# Editing a nanobody against a DUF5666 domain-containing protein

The target was a DUF5666 domain-containing protein from unclassified Acidobacteriota.

Target sequence: MKSTISLTITTLFFGMTLFAHHSIVGTYDYNKHVTLDGKIVQVSLRNPHSFVQVEVADANGVVQRWSMEWGSAAVLVNQGVDRNSFKIGDQVQVTGNPARSGDTRARLETIRRPSDGLSWGGKPGQTVD

Starting nanobody, numbered sequentially along the chain: QVQLVESGGGSVQPGGSLRLSCVVSGYTSNNYYVGWFRQVPGKGLEWVSGIFVPDGRTYYADSVKGRFTISQDNAKNTVYLQMNSLKPEDTAMYYCAAKRLEPGRLGGLEYWGKGTQVTVSS

Modelled complex:
Amino acid sequence: MKSTISLTITTLFFGMTLFAHHSIVGTYDYNKHVTLDGKIVQVSLRNPHSFVQVEVADANGVVQRWSMEWGSAAVLVNQGVDRNSFKIGDQVQVTGNPARSGDTRARLETIRRPSDGLSWGGKPGQTVD
Amino acid sequence: QVQLVESGGGSVQPGGSLRLSCVVSGYTSNNYYVGWFRQVPGKGLEWVSGIFVPDGRTYYADSVKGRFTISQDNAKNTVYLQMNSLKPEDTAMYYCAAKRLEPGRLGGLEYWGKGTQVTVSS
């Protein structure tokens, strides 16, 4: 019973992801989706992969840091994303495909900043709103 | 050109309710965001609530969550802010603002209304 929180977290990522470490499948389960509300704590625009780190508080106030994998900096810049688009401290909603491992990692599908409507979503090559 | 017109402000006692309206004209599609903002004289603008019109998803600042409801009537091109359980701290000039959600459109809010005053006092 003391392990209930750990089992709940594992269940939220669905399936027996521990056995899905096949060479071709990759890190993220593209059949699953998470939606997270949180605060940006890091933005890294880099090649070949960019990242946004988002702190997400649960109902008990326990903060988890989610790493949201974005596209390459080169692609994102061509889409109009720069380091002034989404900033540290921004309250955002993100959606993405969670890691098969159950880690707090996801492939970013969408990101929205509700305070001014800035958004980026979902398909590769799409520009920021 | 795009225009936003607020209405529905007024004076109420604490605990009262008001409904603000923001009539949005001039967009050629429903692909836009509308936000409500408020300002007390001498203070900065505070975001209150927002709606993404195409999917109807709504968002609220913590200070108003549970008391205010943003909604839309697309047939009338109108966004509403229902304000319940009003407090003296909600006294401010209220503005609606909008931006397009088209691909490649970066930047902040493009169009602003002139505002409607909300006063909450005994």

However plausible they look, all structures and binding effects here were computed, not measured.

Mutant 1. R57P and Y59F edited CDR2 of the starting nanobody, the initial template. Both old residues hydrogen-bonded to target Gln93; Tyr59 also bonded to target Arg112 and lay against Gln93 and Pro114. Predicted binding was about unchanged, and the template stayed. Phe59 kept the packing and Pro57 grazed Arg112, but those hydrogen bonds vanished, as did binder Asp55's salt bridge to Arg112. Perhaps the ring mattered most, or removing Arg57's positive charge from beside Arg112 offset the losses.

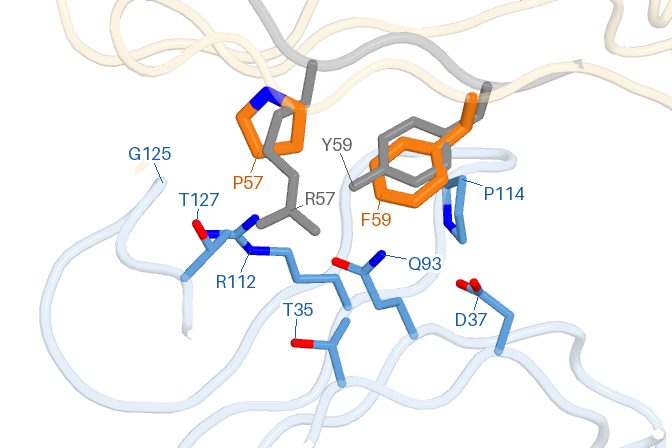
R57P and Y59F near target Gln93, Arg112 and Pro114, with old side chains gray, new ones orange and target residues blue. In every panel, a dashed line is a polar contact in that particular model; the discussion ignores those that don't recur across predictions.

Mutant 2. F52P replaced a CDR2 ring resting on target Arg112 and Gly117, and R105L a CDR3 residue with no steady contact. Predicted affinity went down sharply, and neither edit was kept. The mutant could not be placed reliably on the target. Losing the ring or constraining the backbone with proline may have been responsible, though the edits were not separated.

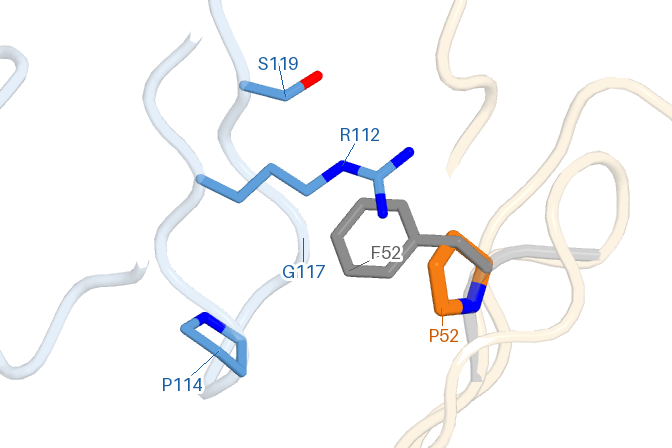
F52P beside target Arg112, Pro114 and Gly117.

Mutant 3. Y59W enlarged the binder ring that met target Gln93, Arg112 and Pro114. The direction of predicted binding was steeply downward, and the edit was dropped. No dependable complex emerged. Since phenylalanine had been tolerated, tryptophan's double ring was probably too bulky.

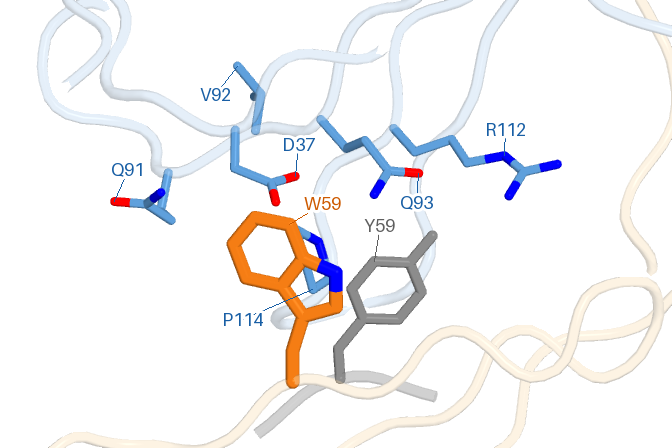
Y59W among target Asp37, Gln93, Arg112 and Pro114.

Mutant 4. Y59V changed the same tyrosine, and P103I a CDR3 proline without a lasting target contact. The pair made for a far worse predicted binder and was discarded. Its position on the target was unresolved. Short, branched valine plausibly could not cover target Pro114 as a ring did, although P103I may have contributed.

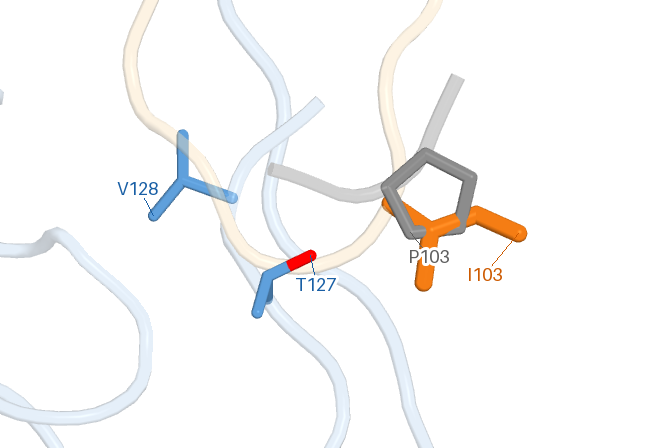
P103I near target Thr127 and Val128.

Mutant 5. K99Y replaced a CDR3 lysine lying against target Gly117. The mutant was expected to bind far more weakly than the template, which was retained. No convincing binding arrangement appeared. Glycine lets a partner come close to the backbone, and a rigid ring may not have fitted where flexible lysine did.

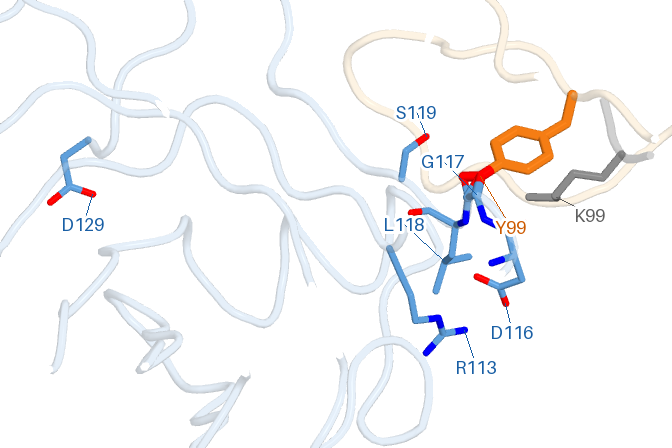
K99Y beside target Asp116, Gly117 and Leu118.

Mutant 6. Y33N changed a CDR1 tyrosine that hydrogen-bonded to the backbone of target Pro114 and covered Pro114, Asp116 and Gly117. Its computed effect was to reduce binding greatly, so Tyr33 stayed. The mutant had no reliable placement. Asparagine can form hydrogen bonds, but presumably lacked the reach and flat surface this target loop required.

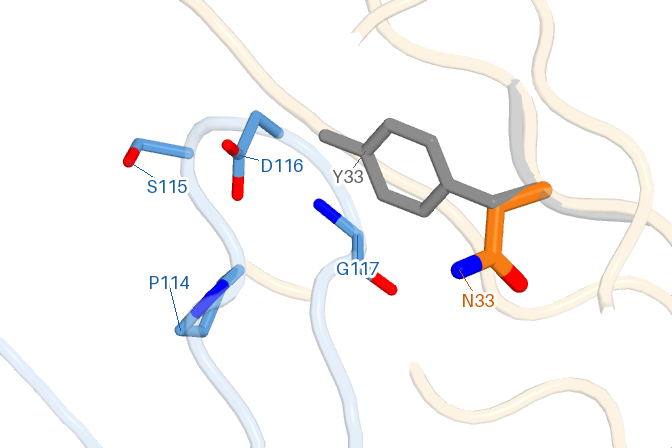
Y33N facing the target loop from Pro114 to Gly117.

Mutant 7. Y59E replaced the ring on target Gln93 and Pro114, while E102Y and G104M changed CDR3 residues lacking steady contacts. Modelled binding after these edits was much reduced, and none was kept. There was no trustworthy complex to inspect. Exchanging the ring for a charge was the likeliest cause, though not an isolated one.

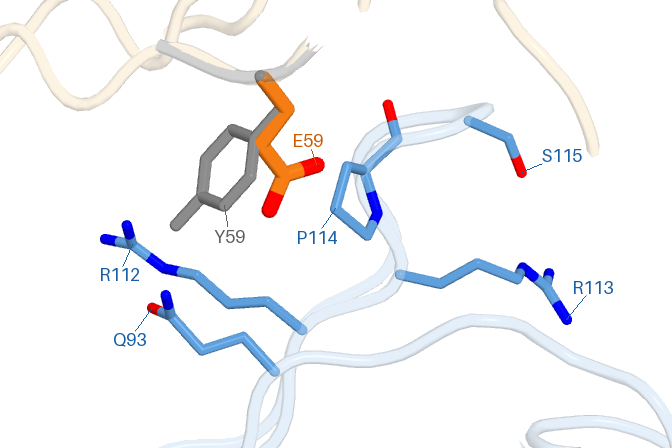
Y59E near target Gln93, Arg112 and Pro114.

Mutant 8. Y59N put a small amide in place of the tyrosine that bonded to target Gln93 and Arg112. Predicted affinity fell far below that of the template, which stayed. The binding geometry was again uncertain. With the earlier substitutions, this suggested that position 59 needed a six-membered ring more than a polar group.

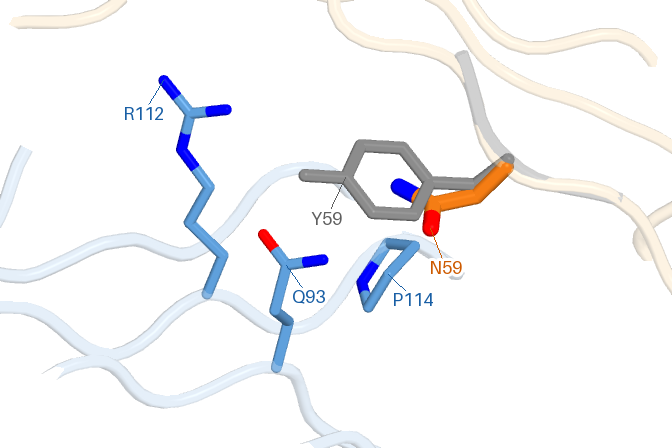
Y59N alongside target Gln93, Arg112 and Pro114.

Mutant 9. G104Y added a ring at a CDR3 glycine that had no regular target partner. Predicted binding moved upward, and this mutant became the template. Tyr104 settled against target Gln79, Trp120 and Gly121, and the nanobody shifted. Binder Leu106 gained a backbone hydrogen bond with target Gln79, binder Phe52 reached target Pro114, and binder Tyr59 traded its bond with target Arg112 for one with Asp37. A broader CDR3 foothold probably explained the gain.

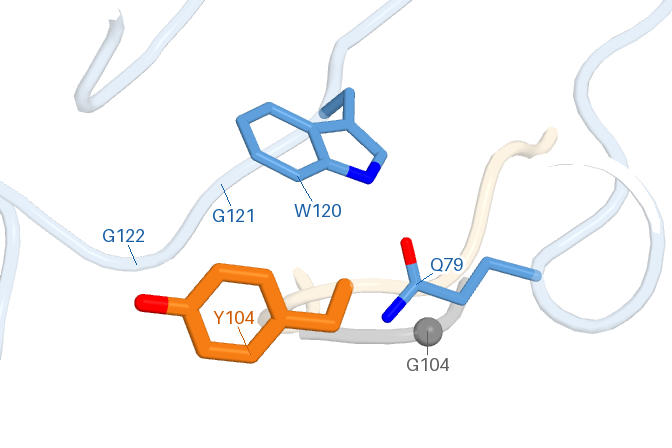
G104Y beside target Gln79, Trp120 and Gly121.

Mutant 10. R57Y replaced an arginine now salt-bridged to target Asp37, and L109I a CDR3 leucine brushing target Asp116. Together they made for a better predicted binder and were carried forward. Tyr57 only skimmed target Thr35, Gln93, Arg112 and Pro124, while Ile109 still brushed Asp116. These faint contacts did not explain the improvement.

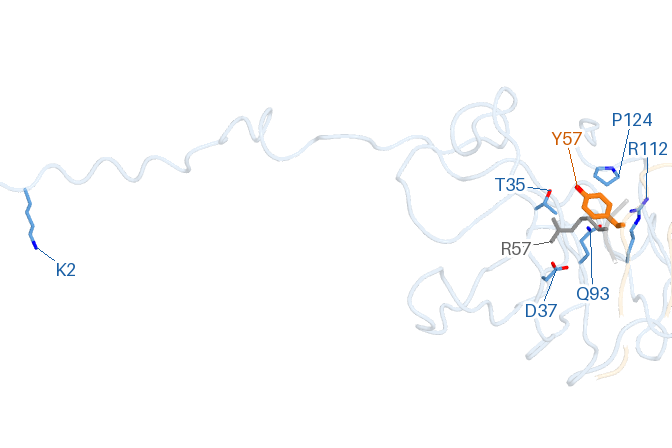
R57Y near target Thr35, Asp37, Gln93 and Arg112.

Mutant 11. K99N shortened the side chain on target Gly117, and Y104G removed the ring from target Gln79, Trp120 and Gly121. The mutant was expected to bind more strongly than the template, and replaced it. Asn99 hydrogen-bonded to the Gly117 backbone. Binder Tyr57 closed onto target Thr35 and Gln93, and binder Asn31 met target Lys123, although some packing was lost elsewhere. The new bond may have outweighed the missing ring, but neither edit was tried alone.

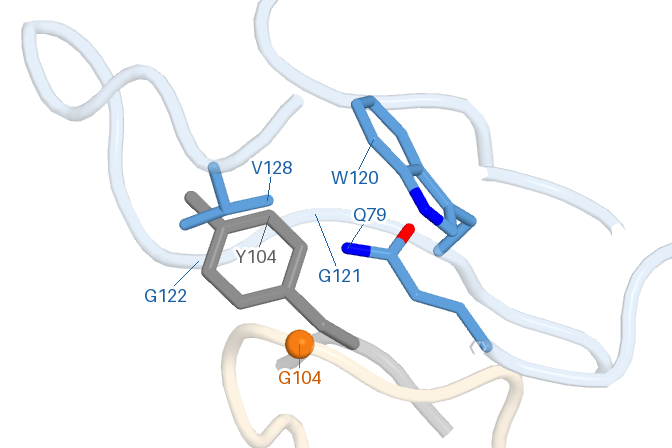
Y104G near target Gln79, Trp120 and Val128.

Mutant 12. Y59K replaced the tyrosine bonded to target Asp37 and Gln93. L106P replaced a CDR3 leucine that bonded to the backbone of target Gln79 and nestled among Gly80, Val81, Phe86 and Leu118. Their effect was to cut predicted binding heavily, and both were dropped. In a shifted complex, Lys59 kept only target Pro114 and Pro106 only target Gly80. Both edits plausibly hurt: lysine has no ring, and proline lacks leucine's reach and backbone NH.

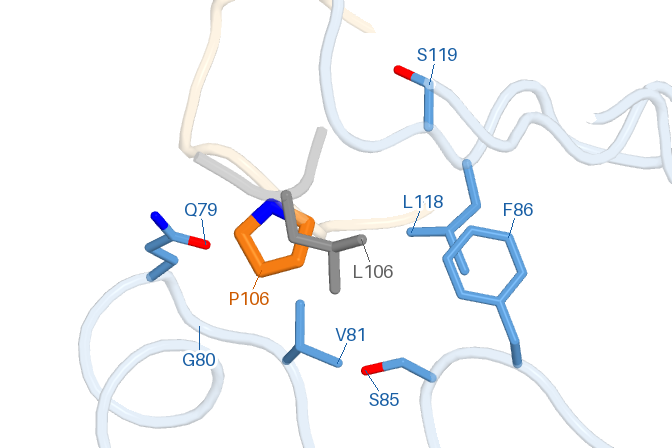
L106P among target Gln79, Gly80, Val81, Phe86 and Leu118.

Mutant 13. Y57K changed the ring on target Thr35 and Gln93, N99R the amide bonded to target Gly117, and R105M an arginine grazing target Gln79, Ser119 and Trp120. Computed binding was reduced, so the template stayed. The nanobody shifted, Lys57 and Met105 made only glancing contacts, and Arg99 touched Gly117 without the hydrogen bond. Binder Tyr59 also lost target Asp37. Several lost interactions probably added up.

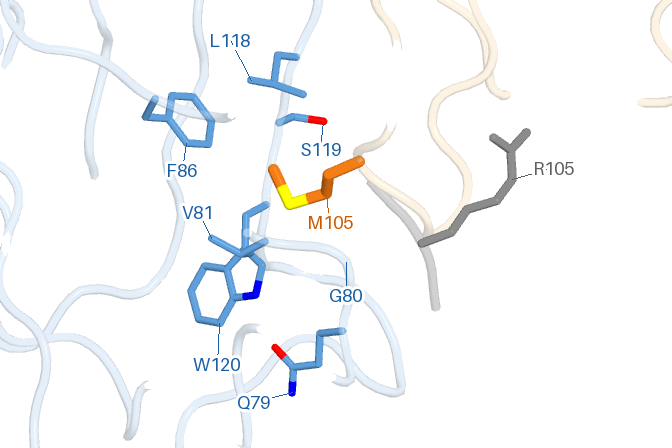
R105M near target Gln79, Ser119 and Trp120.

Mutant 14. F52E replaced the ring against target Arg112 and Pro114, and G107K a CDR3 glycine bonded backbone to backbone with target Ser119. Predicted affinity went down a long way, and neither was kept. Lys107 preserved the backbone bond. Glu52 formed a salt bridge with Arg112, but binder Asp55 lost its own, and binder Tyr59 lost target Asp37. The new acid may merely have displaced an existing partner while sacrificing the ring's packing, though a cost from Lys107 remained possible.

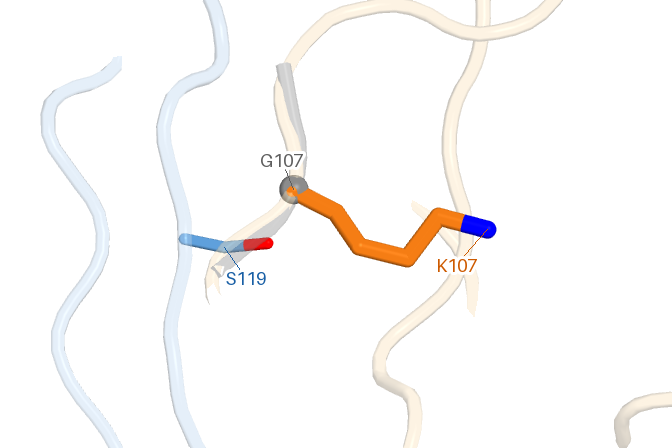
G107K beside target Ser119.

Mutant 15. Y57D replaced the ring on target Thr35 and Gln93. In CDR3, R100Y and L101N changed residues lightly touching target Ser119, the leucine also grazing target Arg112. Predicted binding headed sharply downward, and the template stood. In the shifted complex, Asp57 bonded to Gln93 and Asn101 to the backbone of target Gly121, while Tyr100 found no steady partner. The contacts did not clearly explain so large a fall; possibly the new bonds failed to repay the cost of stripping water from polar groups.

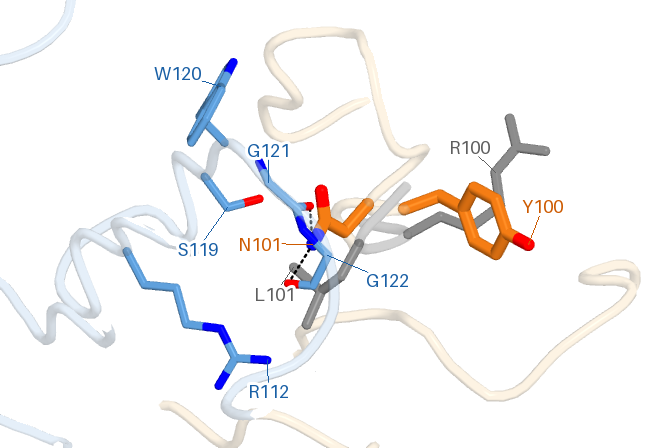
R100Y and L101N near target Arg112, Ser119 and Gly121.

Mutant 16. G104N and G107N changed two CDR3 glycines, the first skimming target Gln79 and Val128, the second bonded to target Ser119. The mutant was expected to bind on par with the template, which was retained. Asn104 only brushed Gln79, and Asn107 kept the bond, presumably because it needed only backbone atoms. Binder Asn31 and Pro103 lost their packing at little apparent cost.

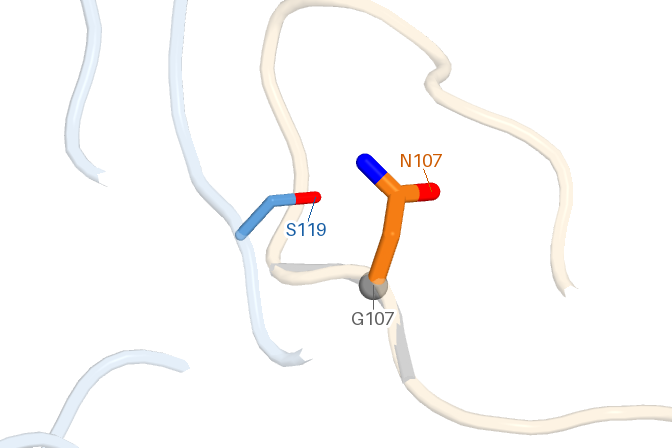
G107N beside target Ser119.

Mutant 17. F52Y added a hydroxyl to the ring on target Arg112 and Pro114, P54L changed a CDR2 residue without steady contacts, and G104Y replaced the glycine near target Gln79 and Val128. Their effect was to improve predicted binding, and all three entered the template. Tyr52 kept the same packing, and Leu54 remained unengaged. Tyr104 now bonded backbone to backbone with target Gly121 and lay on Gly122, while binder Leu101 pressed against target Arg112. Tyr104 was a likely contributor, having helped alone earlier, though through different contacts.

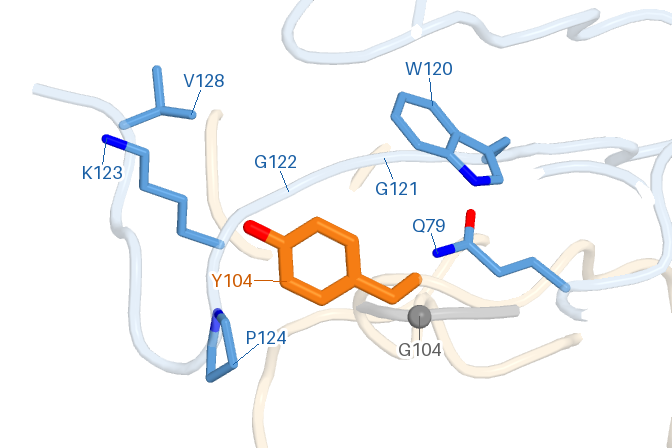
G104Y beside target Trp120, Gly121 and Gly122.

Mutant 18. D55E lengthened the CDR2 acid salt-bridged to target Arg112. Modelled binding was essentially unchanged, and Asp55 stayed. Glu55 kept the bridge, while binder Leu101 lost its packing against Arg112. Either acid could apparently reach this flexible arginine.

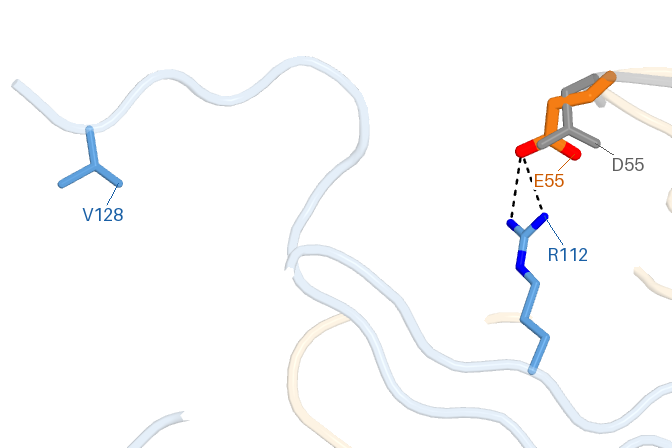
D55E with target Arg112 and Val128.

The best design was mutant 17, predicted to bind far better than the starting nanobody, with a confidently modelled interface. It carried F52Y, P54L, R57Y, K99N, G104Y and L109I.

Final sequence: QVQLVESGGGSVQPGGSLRLSCVVSGYTSNNYYVGWFRQVPGKGLEWVSGIYVLDGYTYYADSVKGRFTISQDNAKNTVYLQMNSLKPEDTAMYYCAANRLEPYRLGGIEYWGKGTQVTVSS

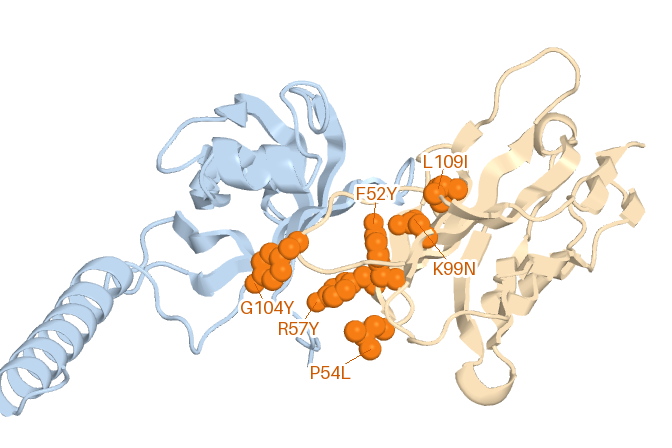
The whole final complex, with the target pale blue, the binder pale orange and side chains that differ from the start as orange spheres.

The predictions favored aromatic binder residues around the target stretch from Arg112 to Gly117. Binder Tyr33 and the unedited framework Trp47 bonded to the backbone of target Pro114. Binder positions 52 and 59 suited tyrosine or phenylalanine, with Tyr59 also bonding to target Asp37 and Gln93. Nearby, the favored binder had an acid at 55 facing target Arg112, tyrosine at 57 on target Thr35, and a small amide at 99 bonded to target Gly117, although the last two arrived only in combined edits.

The predictions also favored a CDR3 whose backbone bonded at 104, 106 and 107 to target Gly121, Gln79 and Ser119, with binder Leu106 against the hydrophobic target residues Val81, Phe86 and Leu118. Tyrosine at 104 appeared useful but not essential. They argued most directly against asparagine at binder positions 33 or 59, tryptophan at 59 and tyrosine at 99. Less directly, they disfavored proline at 52 or 106, and exchanging the rings at 52, 57 or 59 for charged side chains, even where a new salt bridge or hydrogen bond formed.